# Substitutions in a nanobody against a Lactococcus DUF1934 protein

The target is a DUF1934 domain-containing protein from Lactococcus. Its site consists mostly of β-strands and adjoining loops, where aliphatic and aromatic side chains lie among acidic ones.

Target sequence: MIIRNRIIIDGQEEFIRETFDGEVKKLGSKIALYYKNAEEEKVLIKFDEKELSMTRYAEKPVVMRFHKEMSTHTIYEGLGRLEIVTDGFHMDEGLNHVKLKYRLSQNDIPIGEYRMRIDWKRS

Starting nanobody (VHH): QVQLVETGGGLVQAGGSLRLSCATSGFILRVYISGWYRQAPGKERELVASISVIGRTDYADSVKGRFTISRDNAKNTISLEMNSLKPDDTAVYYCNIGYIGPDQGSNWGQGTQVTVSS

The predicted pose of the binder on its target:
Amino acid sequence: MIIRNRIIIDGQEEFIRETFDGEVKKLGSKIALYYKNAEEEKVLIKFDEKELSMTRYAEKPVVMRFHKEMSTHTIYEGLGRLEIVTDGFHMDEGLNHVKLKYRLSQNDIPIGEYRMRIDWKRS
Amino acid sequence: QVQLVETGGGLVQAGGSLRLSCATSGFILRVYISGWYRQAPGKERELVASISVIGRTDYADSVKGRFTISRDNAKNTISLEMNSLKPDDTAVYYCNIGYIGPDQGSNWGQGTQVTVSS
């Protein structure tokens, strides 16, 4: 499983590429991806054509949710509530990838622009 | 491998100063939120200072004007300059780095003890 992030902050961009040993399950209309991160924490990604959620099972579960048609928010320790606007959302089950484009802000102050792509192997 | 190592703690008299440093590796530090937290005996861990991805700093009310957080992306370090120290500042201080994205989470150091004597 490969996760690629393109991050744009103050007009500067960074690329992060991560590879994990992951499992894929189909749960009704949703795809579920399960892996352990570099900190040995369990991570669950669930998505369909409209939304994606990512749950990191740290001491307290951390959930980040993306929705094609509505704004979401997340709580980040130290920053509080962050607003998420998802500007792009493409799922291709046949090619085993999902792509997101989103923006983060806090109290209407922009933090950055993000593009994420997740590729997985067929089970 | 992600690693965080805090240094610079110790014993200091009230009114004194310390500078904490957090050495980081395995990160592109510029794209992370960074912070210092502290935990006194019998209390919950609390935020002391944070620096956002765009360089915005935030401080707990109890340390404003006395503490300064900084980040050096070229050296992969996060620092906390602590001035006018008080006995109430006695705690274990932790460095924290969090990635803002779908794999959102926190990375913590082992902590460094700061003891402020009267």
């Amino acid at each position: 499983m490969i996760i690629r992030n393109r991050i744009i902050i103050d007009g500067q961009e960074e690329f992060i590429r991560e590879t994990f040993d992951g499992e894929v399950k189909k749960l009704g209309s949703k795809i579920a991806l399960y892996y352990k991160n570099a900190e040995e924490e369990k991570v669950l990604i669930k998505f369909d054509e409209k939304e994606l959620s990512m749950t990191r099972y740290a001491e307290k579960p951390v959930v980040m949710r993306f929705h094609k048609e509505m704004s979401t928010h997340t709580i980040y320790e130290g920053l509080g509530r962050l607003e998420i606007v998802t500007d792009g959302f493409h799922m291709d089950e046949g090619l085993n990838h999902v792509k997101l484009k989103y923006r983060l802000s806090q109290n209407d102050i922009p933090i950055g622009e993000y593009r994420m792509r997740i590729d997985w192997k067929r089970s | 491998q992600v690693q965080l190592v805090e240094t610079g703690g110790g014993l200091v008299q009230a009114g004194g100063s310390l500078r904490l440093s957090c050495a980081t590796s395995g990160f592109i530090l510029r794209v992370y939120i960074s912070g210092w937290y502290r935990q006194a005996p019998g209390k919950e861990r609390e935020l002391v200072a944070s620096i956002s991805v765009i360089g915005r700093t935030d401080y707990a009310d109890s340390v404003k004007g006395r503490f300064t957080i900084s980040r050096d992306n070229a050296k992969n370090t996060i620092s906390l300059e602590m001035n006018s120290l008080k006995p109430d500042d006695t705690a274990v201080y932790y460095c924290n780095i969090g990635y803002i994205g779908p794999d959102q989470g926190s990375n913590w150091g082992q902590g460094t003890q700061v003891t402020v004597s009267s």

Numbering is sequential along each chain, not by an antibody scheme, and residues belong to the binder unless marked as the target's. All structures and effects on binding are computed, not measured.

## Variant 1: V53L and Q104T

V53L enlarges a hydrophobic residue in CDR2, and Q104T shortens a polar one in CDR3. The starting design cannot be placed reliably on the target, so its residues have no assignable contacts. The variant comes out behind in the prediction, and its own uncertain placement offers no explanation.

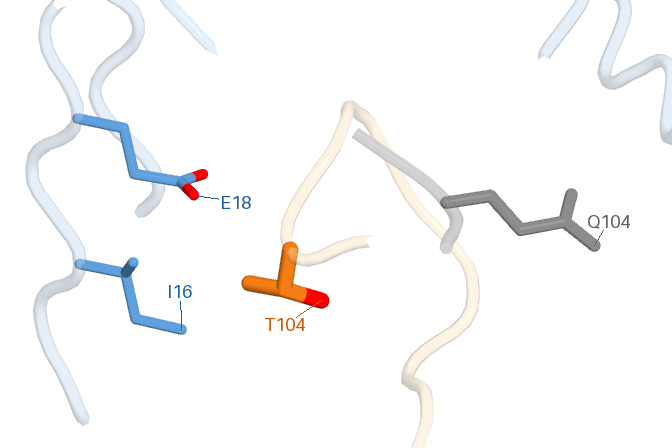
Q104T near target I16 and E18, with the old binder overlaid on the new pose; old side chains are gray, new ones orange and target residues blue. Only one of the repeated predictions is pictured each time, with dashes for its possible hydrogen bonds; the description keeps to bonds found in a majority of the models.

## Variant 2: G98R and Y99L

In CDR3, G98R adds a long, positive side chain, and Y99L removes an aromatic ring. The pair is predicted to be tolerated, but yields neither an advantage nor a dependable pose. The starting design remains the current lead.

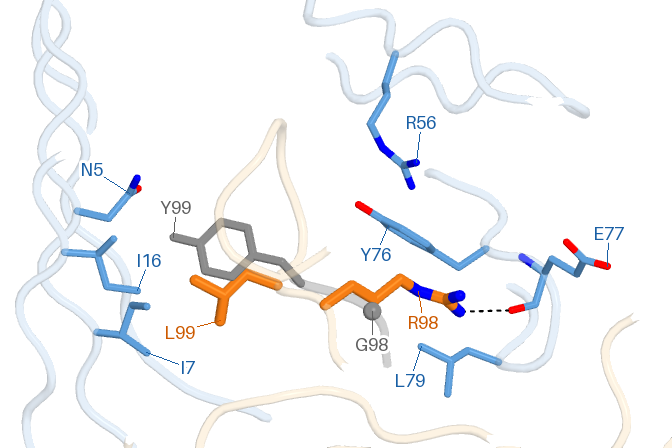
G98R and Y99L near target I16, R56, Y76 and E77.

## Variant 3: R30K, P102G and D103W

R30K preserves a charge in CDR1, while P102G loosens the CDR3 backbone and D103W replaces an acid with a large aromatic. The prediction is essentially unchanged, and the substitutions are not kept.

This variant does have definable contacts. K30 forms a salt bridge with target D10, and G102 grazes target M64 and Y76. W103 hydrogen-bonds to target Y35 and rests against target V43, M54, T55 and R56. Plausible contacts alone do not guarantee improvement.

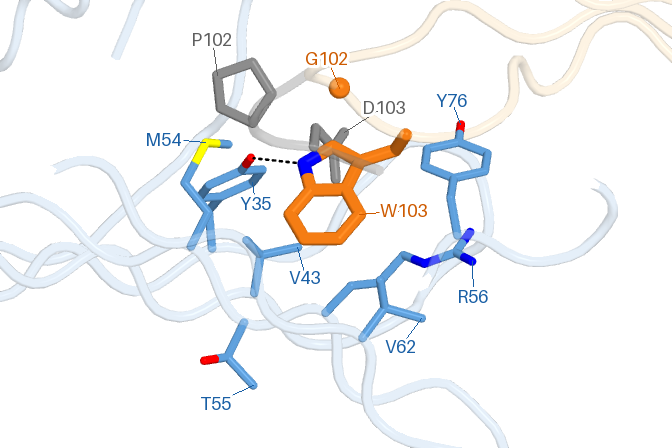
D103W and P102G among target Y35, V43, M54, R56 and Y76.

## Variant 4: V53I and G105I

V53I adds a methyl group in CDR2, and G105I puts a branched side chain on a flexible CDR3 position. Together they are predicted to be damaging. No trustworthy pose shows why.

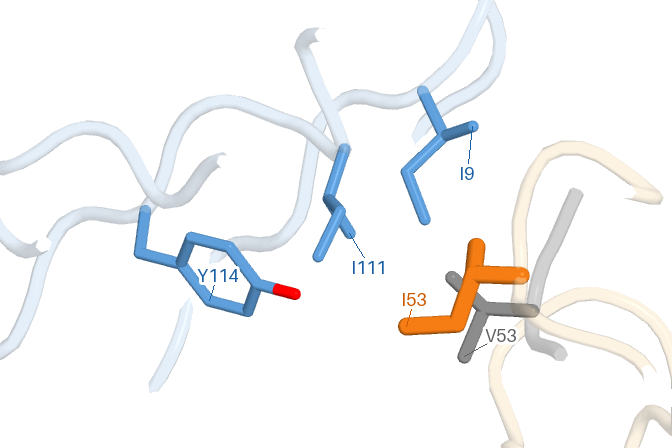
V53I near target I9, I111 and Y114.

## Variant 5: R30N, G101K and Q104L

R30N removes a positive charge from CDR1, G101K adds one to CDR3, and Q104L exchanges an amide for a hydrocarbon. The prediction puts this variant behind the current lead, with its contacts unresolved.

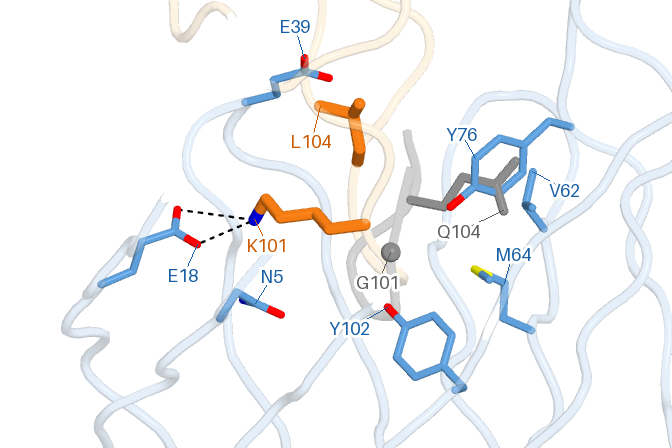
Q104L and G101K near target E18, E39, M64 and Y76.

## Variant 6: D103W and G105S

Tryptophan again replaces D103, now with serine in place of G105. The variant comes out level in the prediction, lacks a settled pose and is not kept. Neither combination containing W103 improves on the start.

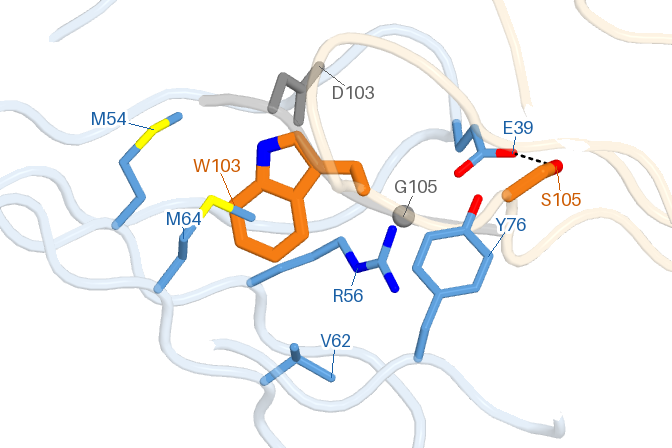
D103W and G105S near target E39, M54 and R56, with the old binder overlaid on the new pose.

## Variant 7: I33Y and G98P

I33Y introduces an aromatic ring in CDR1, and G98P constrains the CDR3 backbone. This combination is predicted to be damaging. Its placement is too doubtful to suggest a cause.

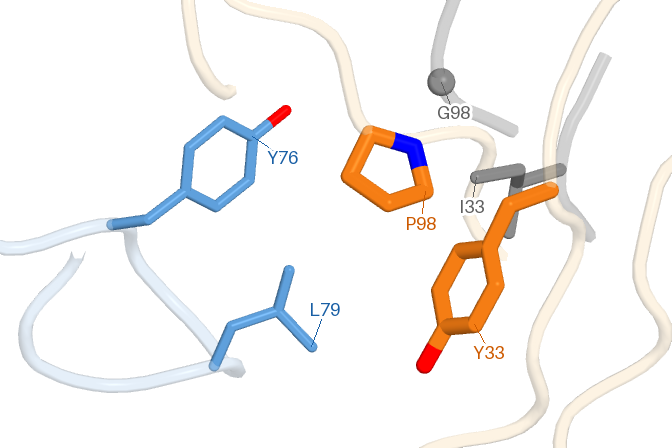
I33Y and G98P near target Y76 and L79, with the old binder overlaid on the new pose.

## Variant 8: D103F and Q104R

D103F replaces an acid in the starting CDR3 with a nonpolar ring, and Q104R adds a positive charge beside it. The variant comes out far ahead in the prediction and becomes the current lead.

F103 packs against target I3, N5, I16 and E18. R104 forms salt bridges with target E18 and E39, lies against target A38 and makes a backbone hydrogen bond to target R56. The ring probably covers a partly hydrophobic strand surface, while the more positive loop suits the neighboring acids. Neither substitution is tested alone, so the credit belongs to the pair.

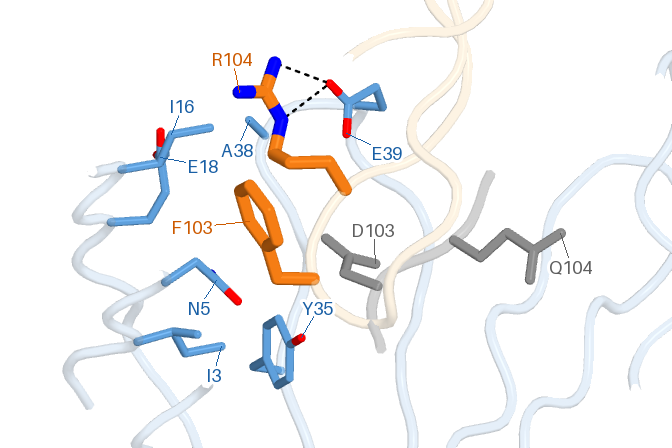
D103F and Q104R with target I3, N5, I16, E18 and E39.

## Variant 9: V31L, Y32R and G101A

In CDR1, leucine replaces V31, which contacts target I7, I9 and E14, and arginine replaces Y32, which grazes target I16. In CDR3, alanine replaces G101, which lightly touches target M54, M64 and Y102. The set is predicted to be damaging.

R32 gains a salt bridge with target E14, but R30 loses its own and pairs with target D10 instead. L31 lacks the contact with target I7, A101 makes only glancing contacts, and P102 loses target M116. The new bridge may merely replace an old one while packing suffers, despite some gains at Y99 and I100.

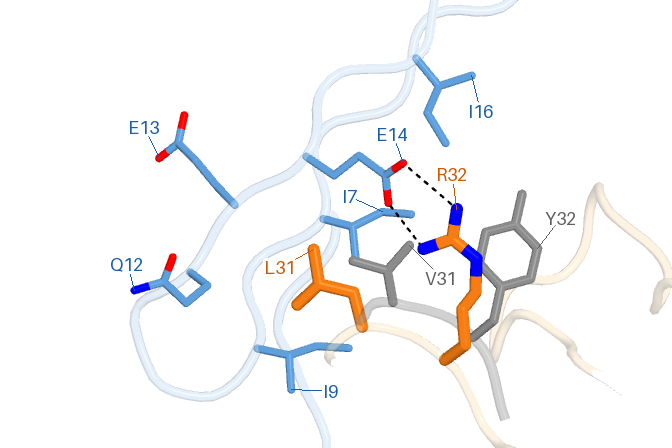
V31L and Y32R with target I7, I9, E14 and I16.

## Variant 10: S52A, R104N and G105Y

S52A alters a CDR2 residue that skims target L79. R104N removes the charge paired with target E18 and E39, and G105Y enlarges a residue whose backbone hydrogen-bonds to target E39. The variant falls far behind in the prediction and has no reliable pose. Lost salt bridges are a likely cause, although crowding by tyrosine could contribute.

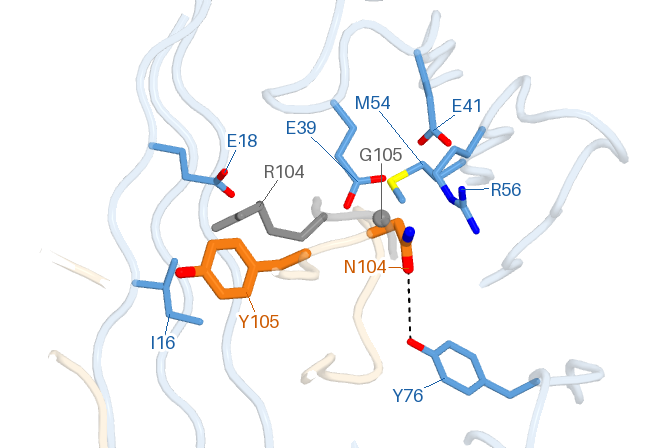
R104N and G105Y near target E18, E39, E41 and R56.

## Variant 11: S52T and P102Y

S52T adds a methyl group near target L79. P102Y replaces a CDR3 proline nestled against target M54, F66 and M116. The pair is predicted to be severely damaging, and the pose becomes uncertain. Tyrosine may be too large for this hydrophobic patch or may reshape the loop, but its effect cannot be separated from that of S52T.

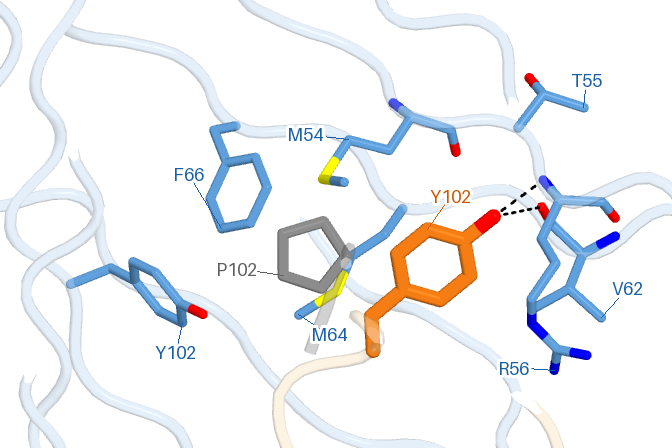
P102Y near target M54, R56, M64 and F66.

## Variant 12: V31L and Y32R

These substitutions recur without G101A, replacing the valine against target I7, I9 and E14 and the tyrosine near target I16. The pair comes out behind in the prediction, so the setback does not require G101A.

L31 contacts target I9, Q12, E13 and E14, again missing target I7. R32 pairs with target E14, while R30 gives up packing on target Q12 and E14 and bridges to target D10. This rearrangement apparently costs more than it returns.

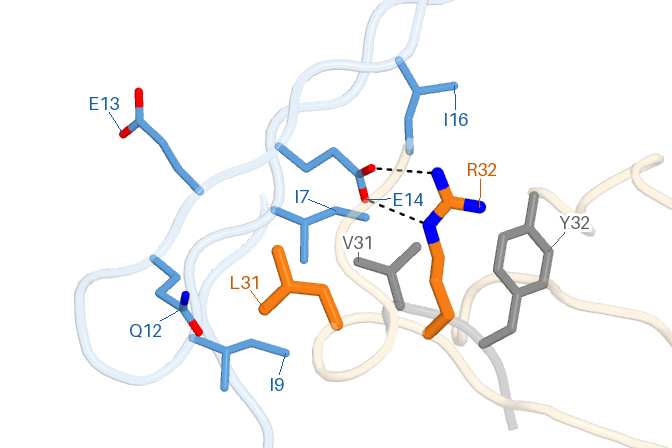
V31L and Y32R with target I7, I9, Q12, E13 and E14.

## Variant 13: R30H and V53Y

R30H replaces an arginine that hydrogen-bonds to the backbone of target I9 and Q12 and forms a salt bridge with target E14. V53Y enlarges a residue resting on target I9. The prediction places the variant far behind, without a dependable pose. Histidine probably lacks the necessary reach and charge, or tyrosine may crowd the strand.

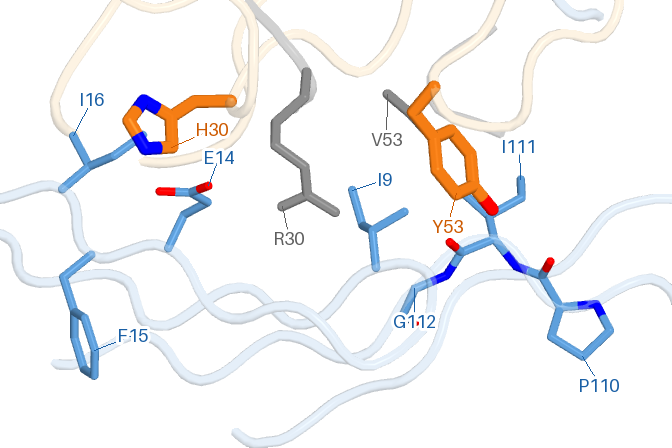
R30H and V53Y near target I9, E14 and I111, with the variant overlaid on the earlier pose.

## Variant 14: I28N, Y32R and V53P

I28N makes a CDR1 residue lying against target E14 polar. Y32R replaces the ring near target I16, and V53P replaces the valine on target I9. The combination is predicted to be advantageous and becomes the current lead.

The pose shifts. N28 only brushes target Q12 and E14, P53 retains the contact with target I9, and R32 takes over the bridge to target E14 from R30. I33 and S50 gain packing on target G78. Because Y32R also occurs in variants that fall behind, its value probably depends on its neighbors.

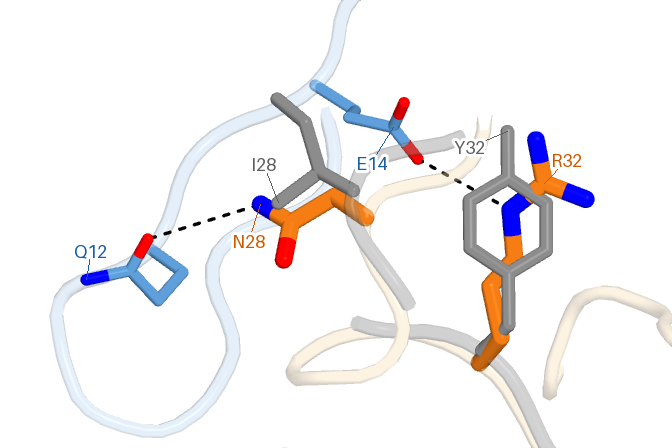
I28N and Y32R with target Q12 and E14, with the old binder overlaid on the new pose.

## Variant 15: V31L and G101A

V31L enlarges a residue now against target I9, Q12 and E14. G101A adds a methyl group where the backbone hydrogen-bonds to target Y76. The variant comes out ahead in the prediction, and both substitutions are kept.

L31 retains valine's partners, while A101 loses the hydrogen bond and grazes target M64, Y76 and Y114. These contacts hardly explain the gain, which may arise elsewhere: I33 meets target Y76, I54 meets target D10, and framework R45 pairs with target E59, which is no longer close to the like-charged E44.

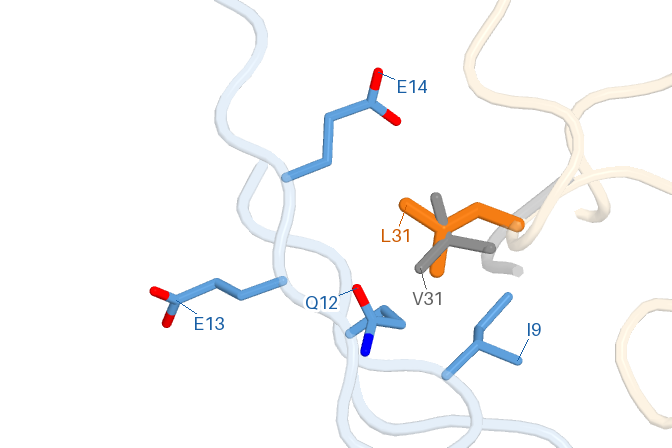
V31L with target I9, Q12, E13 and E14.

## What this target wants from a binder

Variant 15 is the best design overall, far ahead of the start in the prediction. It carries I28N, V31L, Y32R, V53P, G101A, D103F and Q104R.

Final sequence: QVQLVETGGGLVQAGGSLRLSCATSGFNLRLRISGWYRQAPGKERELVASISPIGRTDYADSVKGRFTISRDNAKNTISLEMNSLKPDDTAVYYCNIGYIAPFRGSNWGQGTQVTVSS

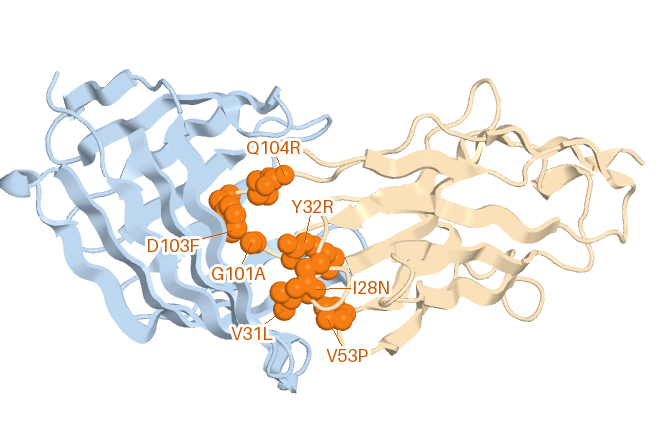
The final complex, with the target pale blue, the binder pale orange and side chains that differ from the start as orange spheres.

The predictions favor a CDR3 that combines hydrophobic packing with positive charge: compact P102 against target M54, M64 and F66, aromatic F103 over target N5, I7 and I16, and R104 paired with target E18 and E39. Backbone hydrogen bonds from Y99, I100, P102 and G105 secure the modelled loop.

In CDR1 and CDR2, they favor nonpolar L31 and P53 on target I9, hydrophobic I33 against target Y76, G78 and L79, and an arginine for target E14. Context matters: V31L, Y32R and G101A together are predicted to be damaging without I28N and V53P, yet all belong to the best design.

The predictions most strongly disfavor combinations that remove a salt-bridging arginine or put bulky tyrosine at binder positions 53, 102 or 105, although none of these substitutions is tested alone.